Side-chain swaps in a nanobody modelled against Nostocales uroporphyrinogen-III synthase

A proline lay at the centre of the site, in a target loop that was hydrophobic on one side of it and mostly small and polar on the other. The target was uroporphyrinogen-III synthase from Nostocales, possibly a single domain of it, and the binder was a 119-residue nanobody. All structures and binding outcomes described here came from computation, and none was measured.

Target sequence: MMAHIQKFVDHQKSTQSQLEQSFKHSFPQREPIKHLLIGSPKAVTSTIHYLQVIGYASVGDWSPLLPTTNSGEVMSILSRQIQTP

Starting nanobody: QWQLVESGGGLVQAGGSLRLSCTASGFTVSSYTMGWYRQTAGNEREWVAFIFPDGKTLYADSVKGRFTISRDNAKNTVYLQMNSLKPEDTAVYYCATLRTIDGDYYYYWGQGTPVTVSS

Here is the predicted structure of the unmutated complex.
């Protein structure tokens, strides 16, 4: 049984307003950003929940808790496209 | 080529026990952090436990005190001993490991082994 491989990379949401598309020649563009939350399981989970409460990202947008090279420490990953000035 | 094969799942009554096994090939389980995850229908995969190369373990709060992760290096196998099972533990359980290649994170996992805990 071969292992299933999942790469944690940018998950693109193609949500652009029609108005923003009409101004693509001005200044704003969308750029990728990768968030890594690193800490104890409780700290990472609490931060993910808080970011949902304030409306930044849903809990489900984050990767499952992943290990780091440091024992006792975990991380979670969120990739987004953002509008820059 | 890395392979992970989970086994040991089944149907068990609440309060019962199961031991899951994960046999690896293509790499040495003691050289990487090995983990168990679980997933219920319509929900995201949830972390359950890690065992690190140094042998330190880490558990999700929902299973702490009931589940034990261990390994047998001679068999290249990782175990999850699940005691005092609850209906909430019903899920497909996956063994997994993480590699970092050129700054990217790659997660390797098997087909999973289903566990059903009846009330």
């Amino acid at each position: 049984m071969m292992a299933h491989i999942q790469k944690f990379v940018d998950h693109q949401k193609s949500t652009q307003s029609q108005l923003e598309q009409s101004f693509k020649h001005s200044f704003p563009q969308r750029e990728p950003i990768k968030h890594l939350l690193i800490g104890s399981p409780k700290a990472v989970t609490s931060t993910i929940h808080y970011l949902q409460v304030i409306g930044y990202a849903s809990v489900g947008d984050w990767s499952p808790l992943l290990p780091t090279t440091n024992s006792g420490e975990v991380m979670s990953i969120l990739s987004r496209q953002i509008q820059t000035p | 080529q890395w392979q992970l094969v989970e086994s040991g799942g089944g149907l068990v009554q609440a309060g019962g026990s199961l031991r899951l096994s994960c046999t690896a090939s293509g790499f040495t389980v003691s050289s990487y952090t090995m983990g168990w995850y679980r997933q219920t229908a319509g929900n995201e995969r949830e972390w359950v436990a890690f065992i690190f190369p140094d042998g330190k373990t880490l558990y999700a709060d929902s299973v702490k005190g009931r589940f034990t992760i261990s390994r047998d290096n001679a068999k290249n196998t990782v175990y999850l001993q699940m005691n005092s099972l609850k209906p909430e533990d019903t899920a497909v359980y996956y063994c997994a490991t993480l590699r970092t290649i050129d700054g990217d994170y790659y997660y390797y996992w098997g087909q999973g082994t289903p566990v059903t805990v009846s009330s």

Residues were numbered sequentially along each chain, not by an antibody scheme, which made that proline target P67. In the starting model, the nanobody met the target loop from P64 to E73 with its three CDRs and framework residues Y37 and W47. CDR3 also ran alongside the target's N-terminal segment. Each mutant was built on, and compared with, the best design up to that point, called the working design.

1. F52→M, in CDR2, was predicted to weaken binding. The phenylalanine had rested against target S71, whereas the methionine mutant could not be placed reliably on the target. Methionine is hydrophobic but flexible, so the loss suggested that a flat, rigid ring suited this part of the loop. The starting sequence remained the working design.

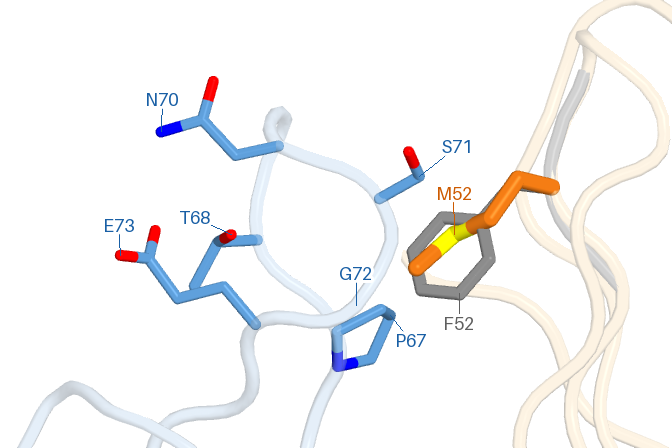
F52→M laid onto the earlier design's pose near target P67, T68 and N70 to E73, with the old side chain gray, the new one orange and target residues blue. Dashes in these pictures mark polar contacts in a single prediction; some don't hold up in repeat predictions, and the text doesn't count them.

2. A mutant combining F52→R in CDR2 with D104→G in CDR3 came out behind in the prediction and was dropped. It gave up both the ring that touched target S71 and the carboxylate that formed a salt bridge with target K7. No dependable model of the complex emerged, and the cost could not be divided between the swaps.

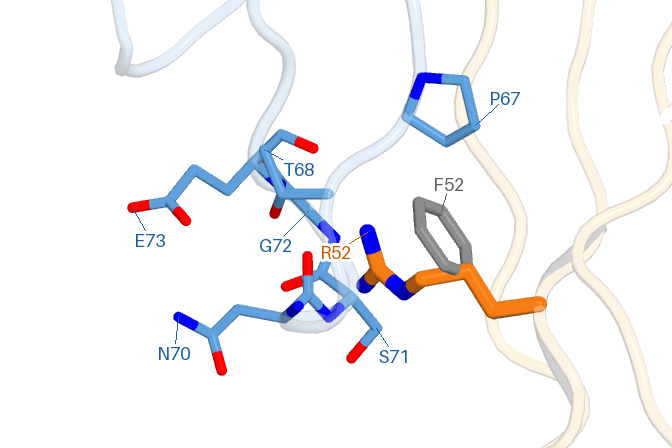
F52→R superimposed on the earlier design's pose, beside target P67, S71 and G72.

3. With L98→Q in CDR3, predicted affinity stayed about level. Leucine had packed against target L66 and P67, while the polar glutamine only grazed target P67, T68 and T69. Elsewhere, binder Y107 gained packing and a hydrogen bond to the backbone of target P67, binder K56 reached target G72, and binder Y105 left target I77. These shifts may have offset one another. Leucine was retained.

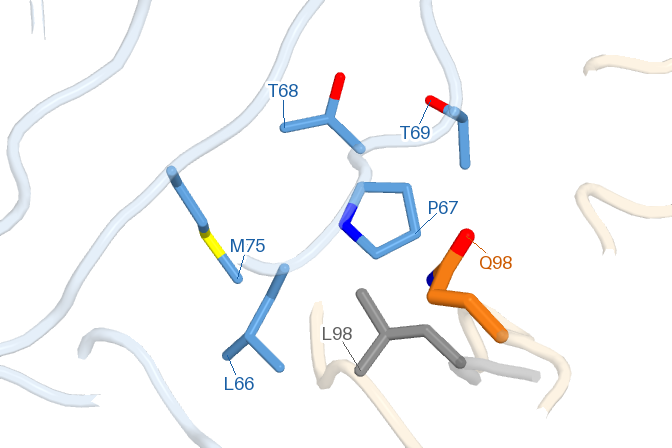
L98→Q with target L66 to T69 and M75.

4. The modelled interface improved with F52→Y in CDR2 and D104→E in CDR3. Where phenylalanine had met only target S71, tyrosine lay against P67, N70, S71 and G72 and hydrogen-bonded to the backbone of G72 and E73. Glutamate still touched target K7 but lacked the aspartate's salt bridge. A ring tipped with a hydroxyl suits a loop with exposed backbone groups, which made tyrosine the likelier contributor, although this mutant did not isolate it. Both swaps entered the working design.

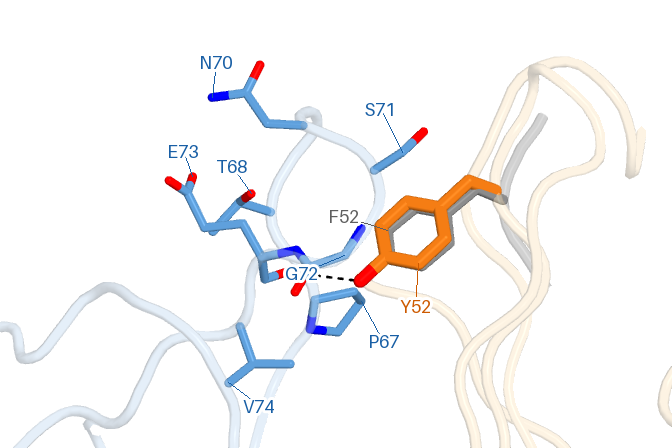
F52→Y beside target P67, T68 and N70 to V74.

5. S31→A, in CDR1, left the prediction essentially unchanged. Neither serine nor alanine made lasting contact with the target, so the serine hydroxyl appeared to contribute little. The hydrogen bond from binder Y52 to the backbone of target G72 disappeared without evident cost. The swap was not carried forward.

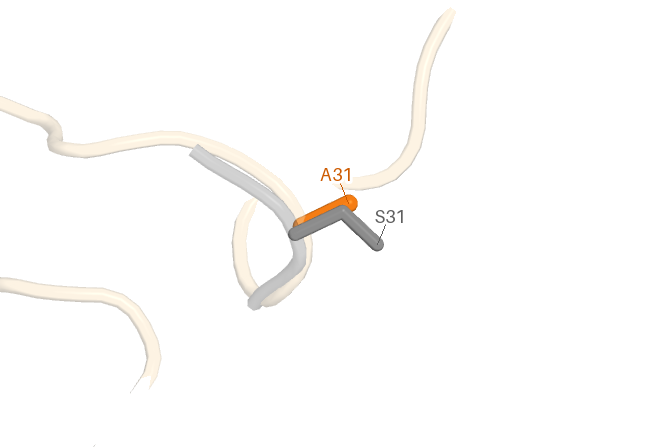
S31→A, with no target residue near enough to be drawn.

6. T33→A, also in CDR1, was predicted to boost binding. Alanine sat against target P67, as threonine had. Binder F50 gained contact with target L65 and binder K56 with target G72, while binder Q1 and Q3 let go of the target's N-terminus and binder Y52 lost its hydrogen bond to target G72. A methyl group in place of a branched, polar side chain may have let the proline loop settle more comfortably. A33 was kept.

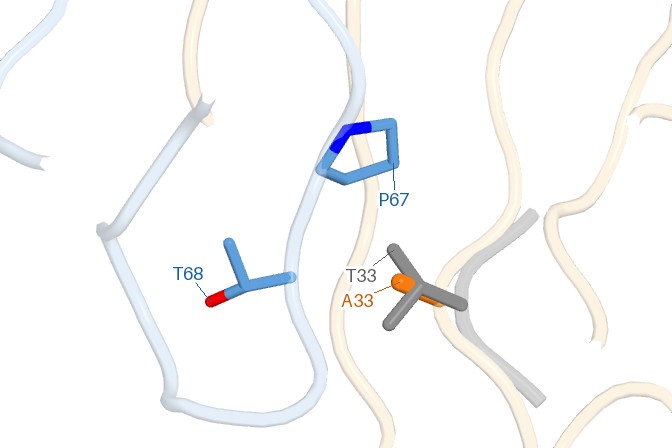
T33→A next to target P67 and T68.

7. The reversion E104→D in CDR3 came out even in the prediction. Both acids touched target K7, and the shorter aspartate restored the salt bridge to it, apparently to little effect. This supported the inference that tyrosine had accounted for the gain in mutant 4. The working design kept E104.

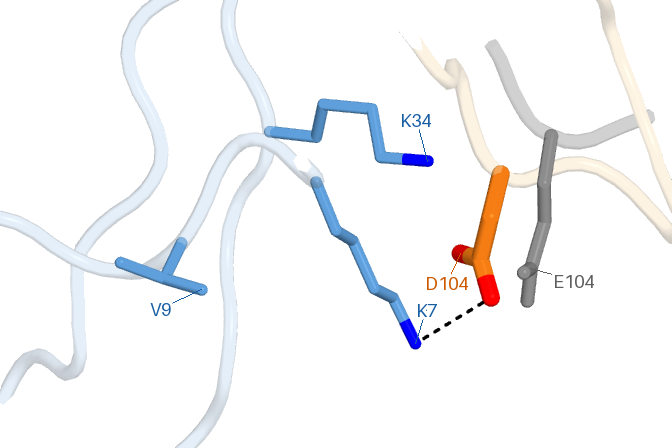
E104→D with target K7, V9 and K34.

8. Predicted affinity rose with L98→V in CDR3. By this stage leucine only brushed target P67 and M75, whereas valine packed against target L66. Binder Y107 added a hydrogen bond to the backbone of target P64, binder W2 paired its backbone with that of target A3, and binder Q3 touched target M1. The compact, β-branched side chain probably fitted the hydrophobic stretch of the loop more closely. V98 joined the working design.

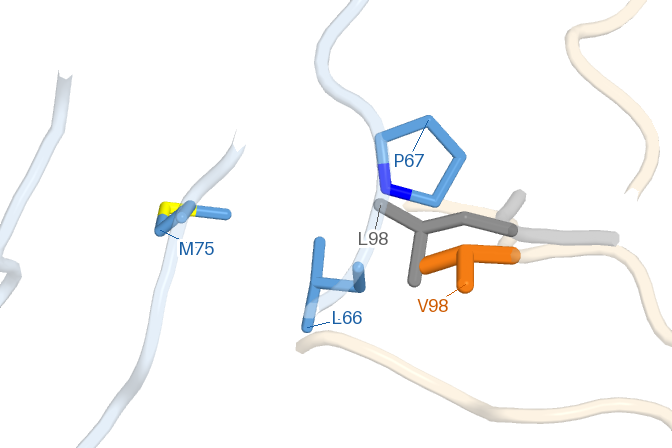
L98→V among target L66, P67 and M75.

9. L58→W, in CDR2, was predicted to diminish binding sharply and was set aside. Leucine had spanned target P41, in a helix, and G72, in the loop, but tryptophan kept only G72. Binder Y107 gained contact with target F8 while losing its hydrogen bond to target P64, and binder W2 and Y106 parted from target A3 and I5, respectively. The bulky indole may have shifted the nanobody enough to disturb these distant contacts.

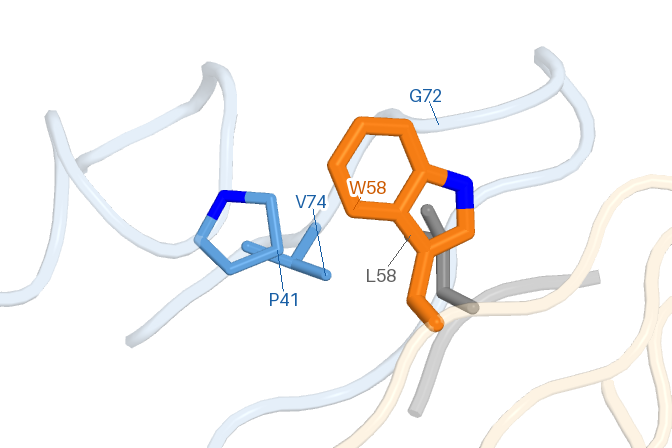
L58→W near target P41, G72 and V74.

10. Together, F50→W in CDR2 and Y105→F in CDR3 came out far behind in the prediction. Binder F50 had been nestled among target L65, L66, P67 and V74. Binder Y105 had covered target strand residues L36, M75 and I77 and shared a backbone hydrogen bond with target F8. The mutant had no trustworthy bound arrangement. Crowding by the larger ring at 50 was plausible, but could not be separated from loss of the hydroxyl at 105. Neither swap was kept.

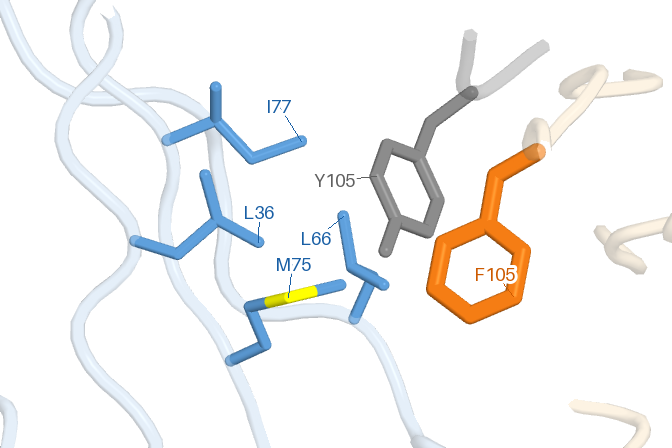
Y105→F laid onto the earlier design's pose, with target L36, L66, M75 and I77.

11. With L58→Y in CDR2, the modelled interface deteriorated markedly, and leucine stayed. Tyrosine touched target S71 and G72 instead of P41 and G72. As with tryptophan, binder W2 lost its backbone hydrogen bond to target A3, and binder Y106 lost target I5. In this working design, a large ring at 58 seemed hard to reconcile with the hold on the target's N-terminal segment.

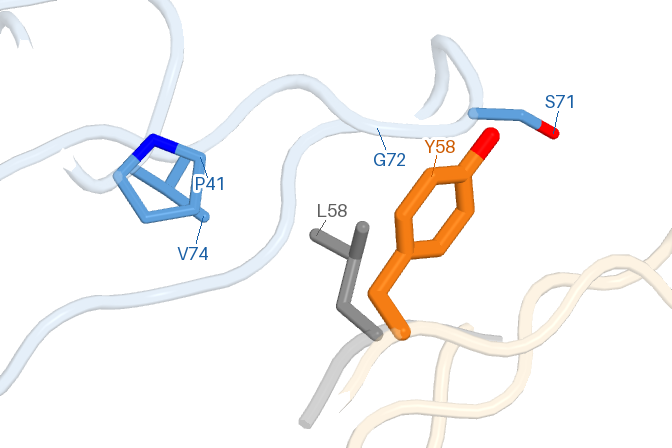
L58→Y with target P41, S71, G72 and V74.

12. Y107→P, in CDR3, was predicted to strengthen binding. Proline preserved the packing against target L66 but gave up tyrosine's hydrogen bonds with the backbone of target Q6 and P64. Binder V98 gained contact with target P67, while binder W2 and Q3 released the target's first residues. The contacts alone did not explain the gain, though proline restricts the backbone and may have held CDR3 in a suitable shape. P107 was adopted.

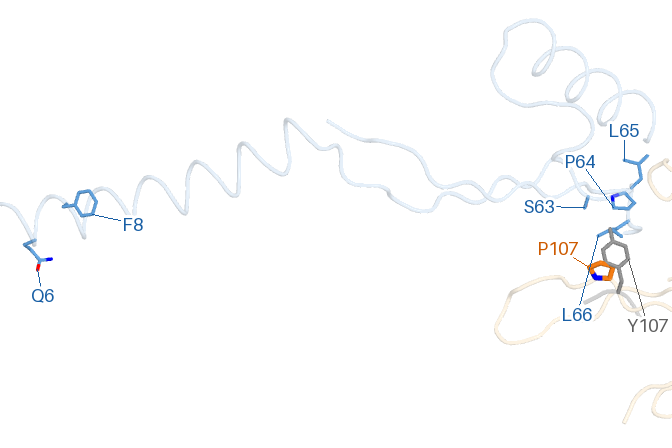
Y107→P beside target Q6, F8 and S63 to L66.

13. L58→Y, repeated in the design carrying P107, made little difference to predicted affinity. Tyrosine again exchanged target P41 for S71 while keeping G72, and binder F50 and V98 lost target L66 and P67, respectively. Losing target P41 therefore could not by itself explain mutants 9 and 11. A design less reliant on the target's N-terminal segment may have had more freedom to accommodate the ring. L58 remained in place.

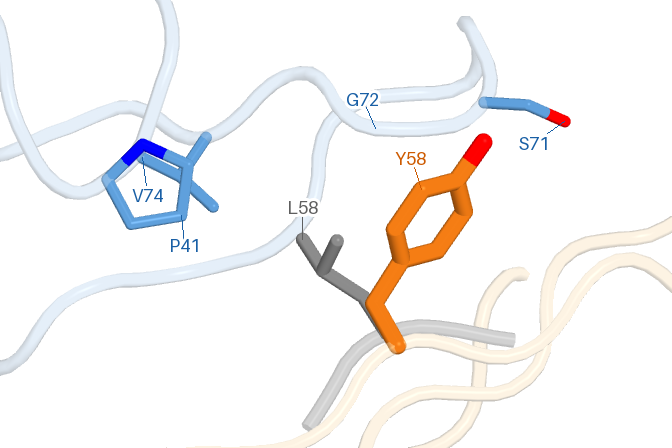
L58→Y shown against target P41, S71, G72 and V74.

14. Predicted affinity fell steeply with F50→D in CDR2. The phenyl ring had lain on target L66, P67 and V74, and with aspartate no convincing complex was obtained. A short, charged side chain would be expected to leave that nonpolar patch poorly covered and to be costly to bury against it. The working design retained F50.

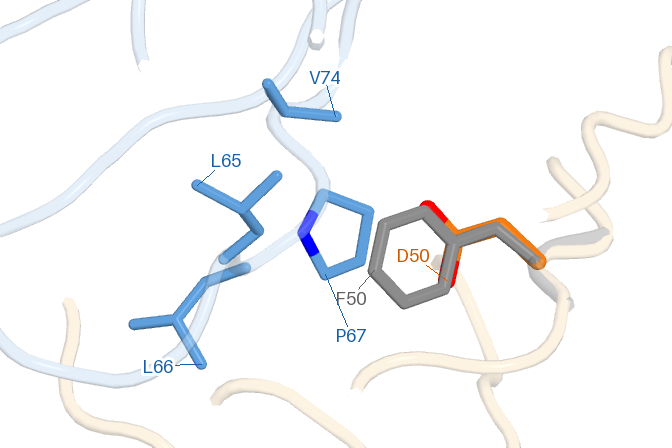
F50→D overlaid on the earlier design's pose, with target L65, L66, P67 and V74.

15. A33→F in CDR1 and Y52→N in CDR2 were jointly predicted to weaken binding greatly. Both original residues had touched target P67, and the tyrosine had also lined target N70 to G72 and hydrogen-bonded to the backbone of E73. The mutant's placement was too uncertain to assign contacts. Phenylalanine may have crowded the proline, asparagine may have been too short to cover the loop, or both. The pair was discarded.

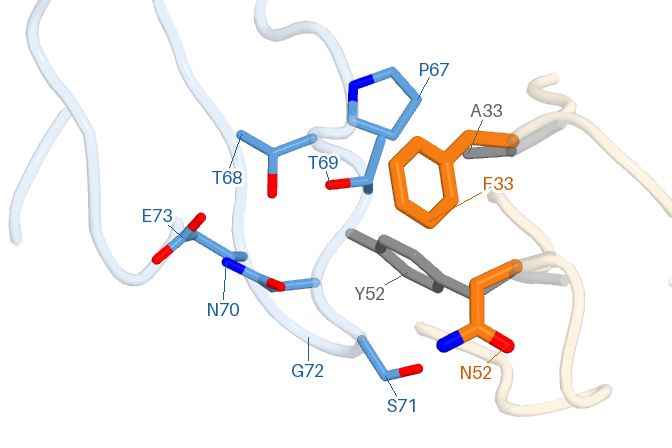
Y52→N and A33→F laid onto the earlier design's pose, along target P67 to E73.

16. K56→Q, in CDR2, neither raised nor lowered predicted affinity appreciably. Glutamine leaned on target S71 just as lysine had, although binder V98 slipped off target P67. The positive charge thus seemed unnecessary beside this small, neutral residue. Lysine was left in the working design.

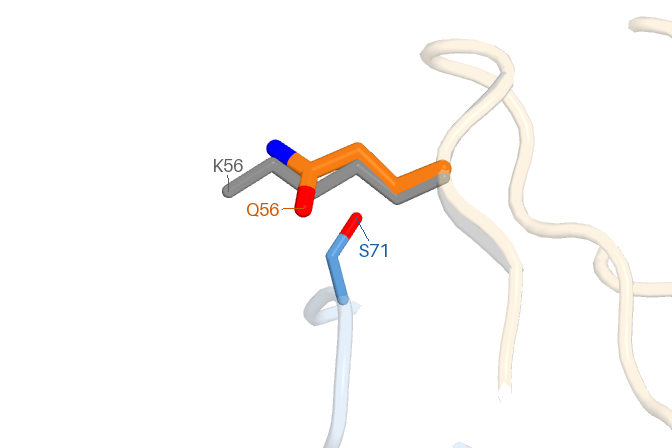
K56→Q next to target S71.

17. The prediction also held steady for K56→S. Serine replaced lysine's packing with a hydrogen bond to target S71, while binder D54 lost its own bond to that residue and binder V98 lost target P67. One polar partner had apparently substituted for another, and the swap was not taken up.

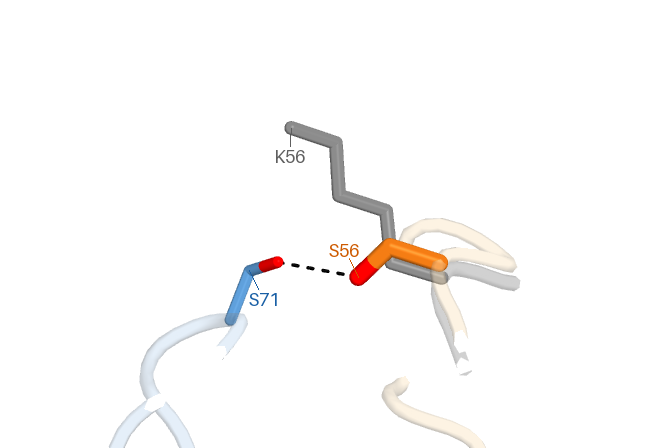
K56→S next to target S71.

18. Y52→R, in CDR2, came out far behind in the prediction. Tyrosine had covered target P67 and N70 to G72 and bonded to the backbone of E73, whereas the arginine mutant found no well-defined position on the target. Arginine can donate hydrogen bonds, but it is flexible and charged, and presumably could not reproduce the ring's fit. This agreed with mutants 1 and 2, and Y52 was retained.

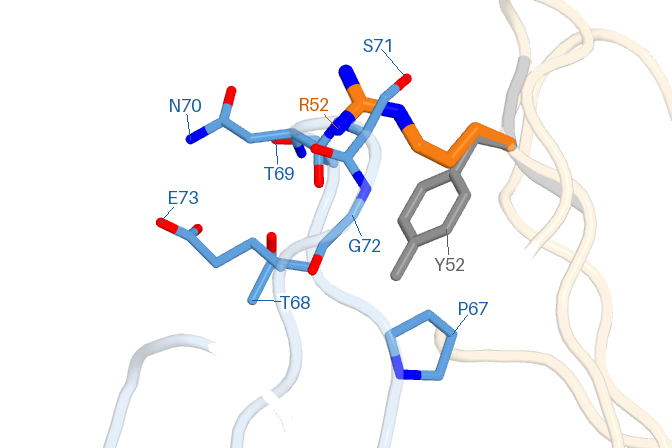
Y52→R superimposed on the earlier design's pose, along target P67 to E73.

The best design overall was mutant 12, which carried T33→A, F52→Y, L98→V, D104→E and Y107→P. It came out far ahead of the starting nanobody in the prediction, and its interface was modelled with confidence.

Final nanobody: QWQLVESGGGLVQAGGSLRLSCTASGFTVSSYAMGWYRQTAGNEREWVAFIYPDGKTLYADSVKGRFTISRDNAKNTVYLQMNSLKPEDTAVYYCATVRTIDGEYYPYWGQGTPVTVSS

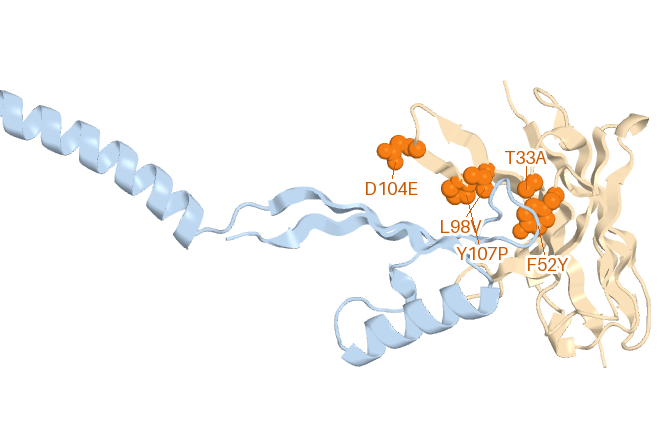
The whole final complex, with the target pale blue, the binder pale orange and the side chains that differ from the start as orange spheres.

Taken together, the predictions favored a binder that fitted closely around the target loop containing P67. They called for phenylalanine at binder position 50, against target L66, P67 and V74, and for tyrosine at 52, where it could both pack along the loop and hydrogen-bond to its backbone. Compact nonpolar residues were preferred next to target L66 and P67, namely alanine at binder position 33, valine at 98 and proline at 107. In the final model, binder Y37, W47 and W109 extended the interface over target P41, P64 and L65, and binder Y105 covered target L36 and M75, although none of these was tested alone.

The predictions were more permissive at the polar edges. Binder position 56 accepted lysine, glutamine or serine, and 104 accepted either acid. In the final model, binder E104 formed a salt bridge with target K34, and no steady contact with the target's N-terminal segment remained. Leucine was the safest choice at binder position 58, where aromatic rings were at best neutral and otherwise very costly. The changes most consistently disfavored were placing a charge on the hydrophobic patch beneath binder position 50 and removing the aromatic ring at 52.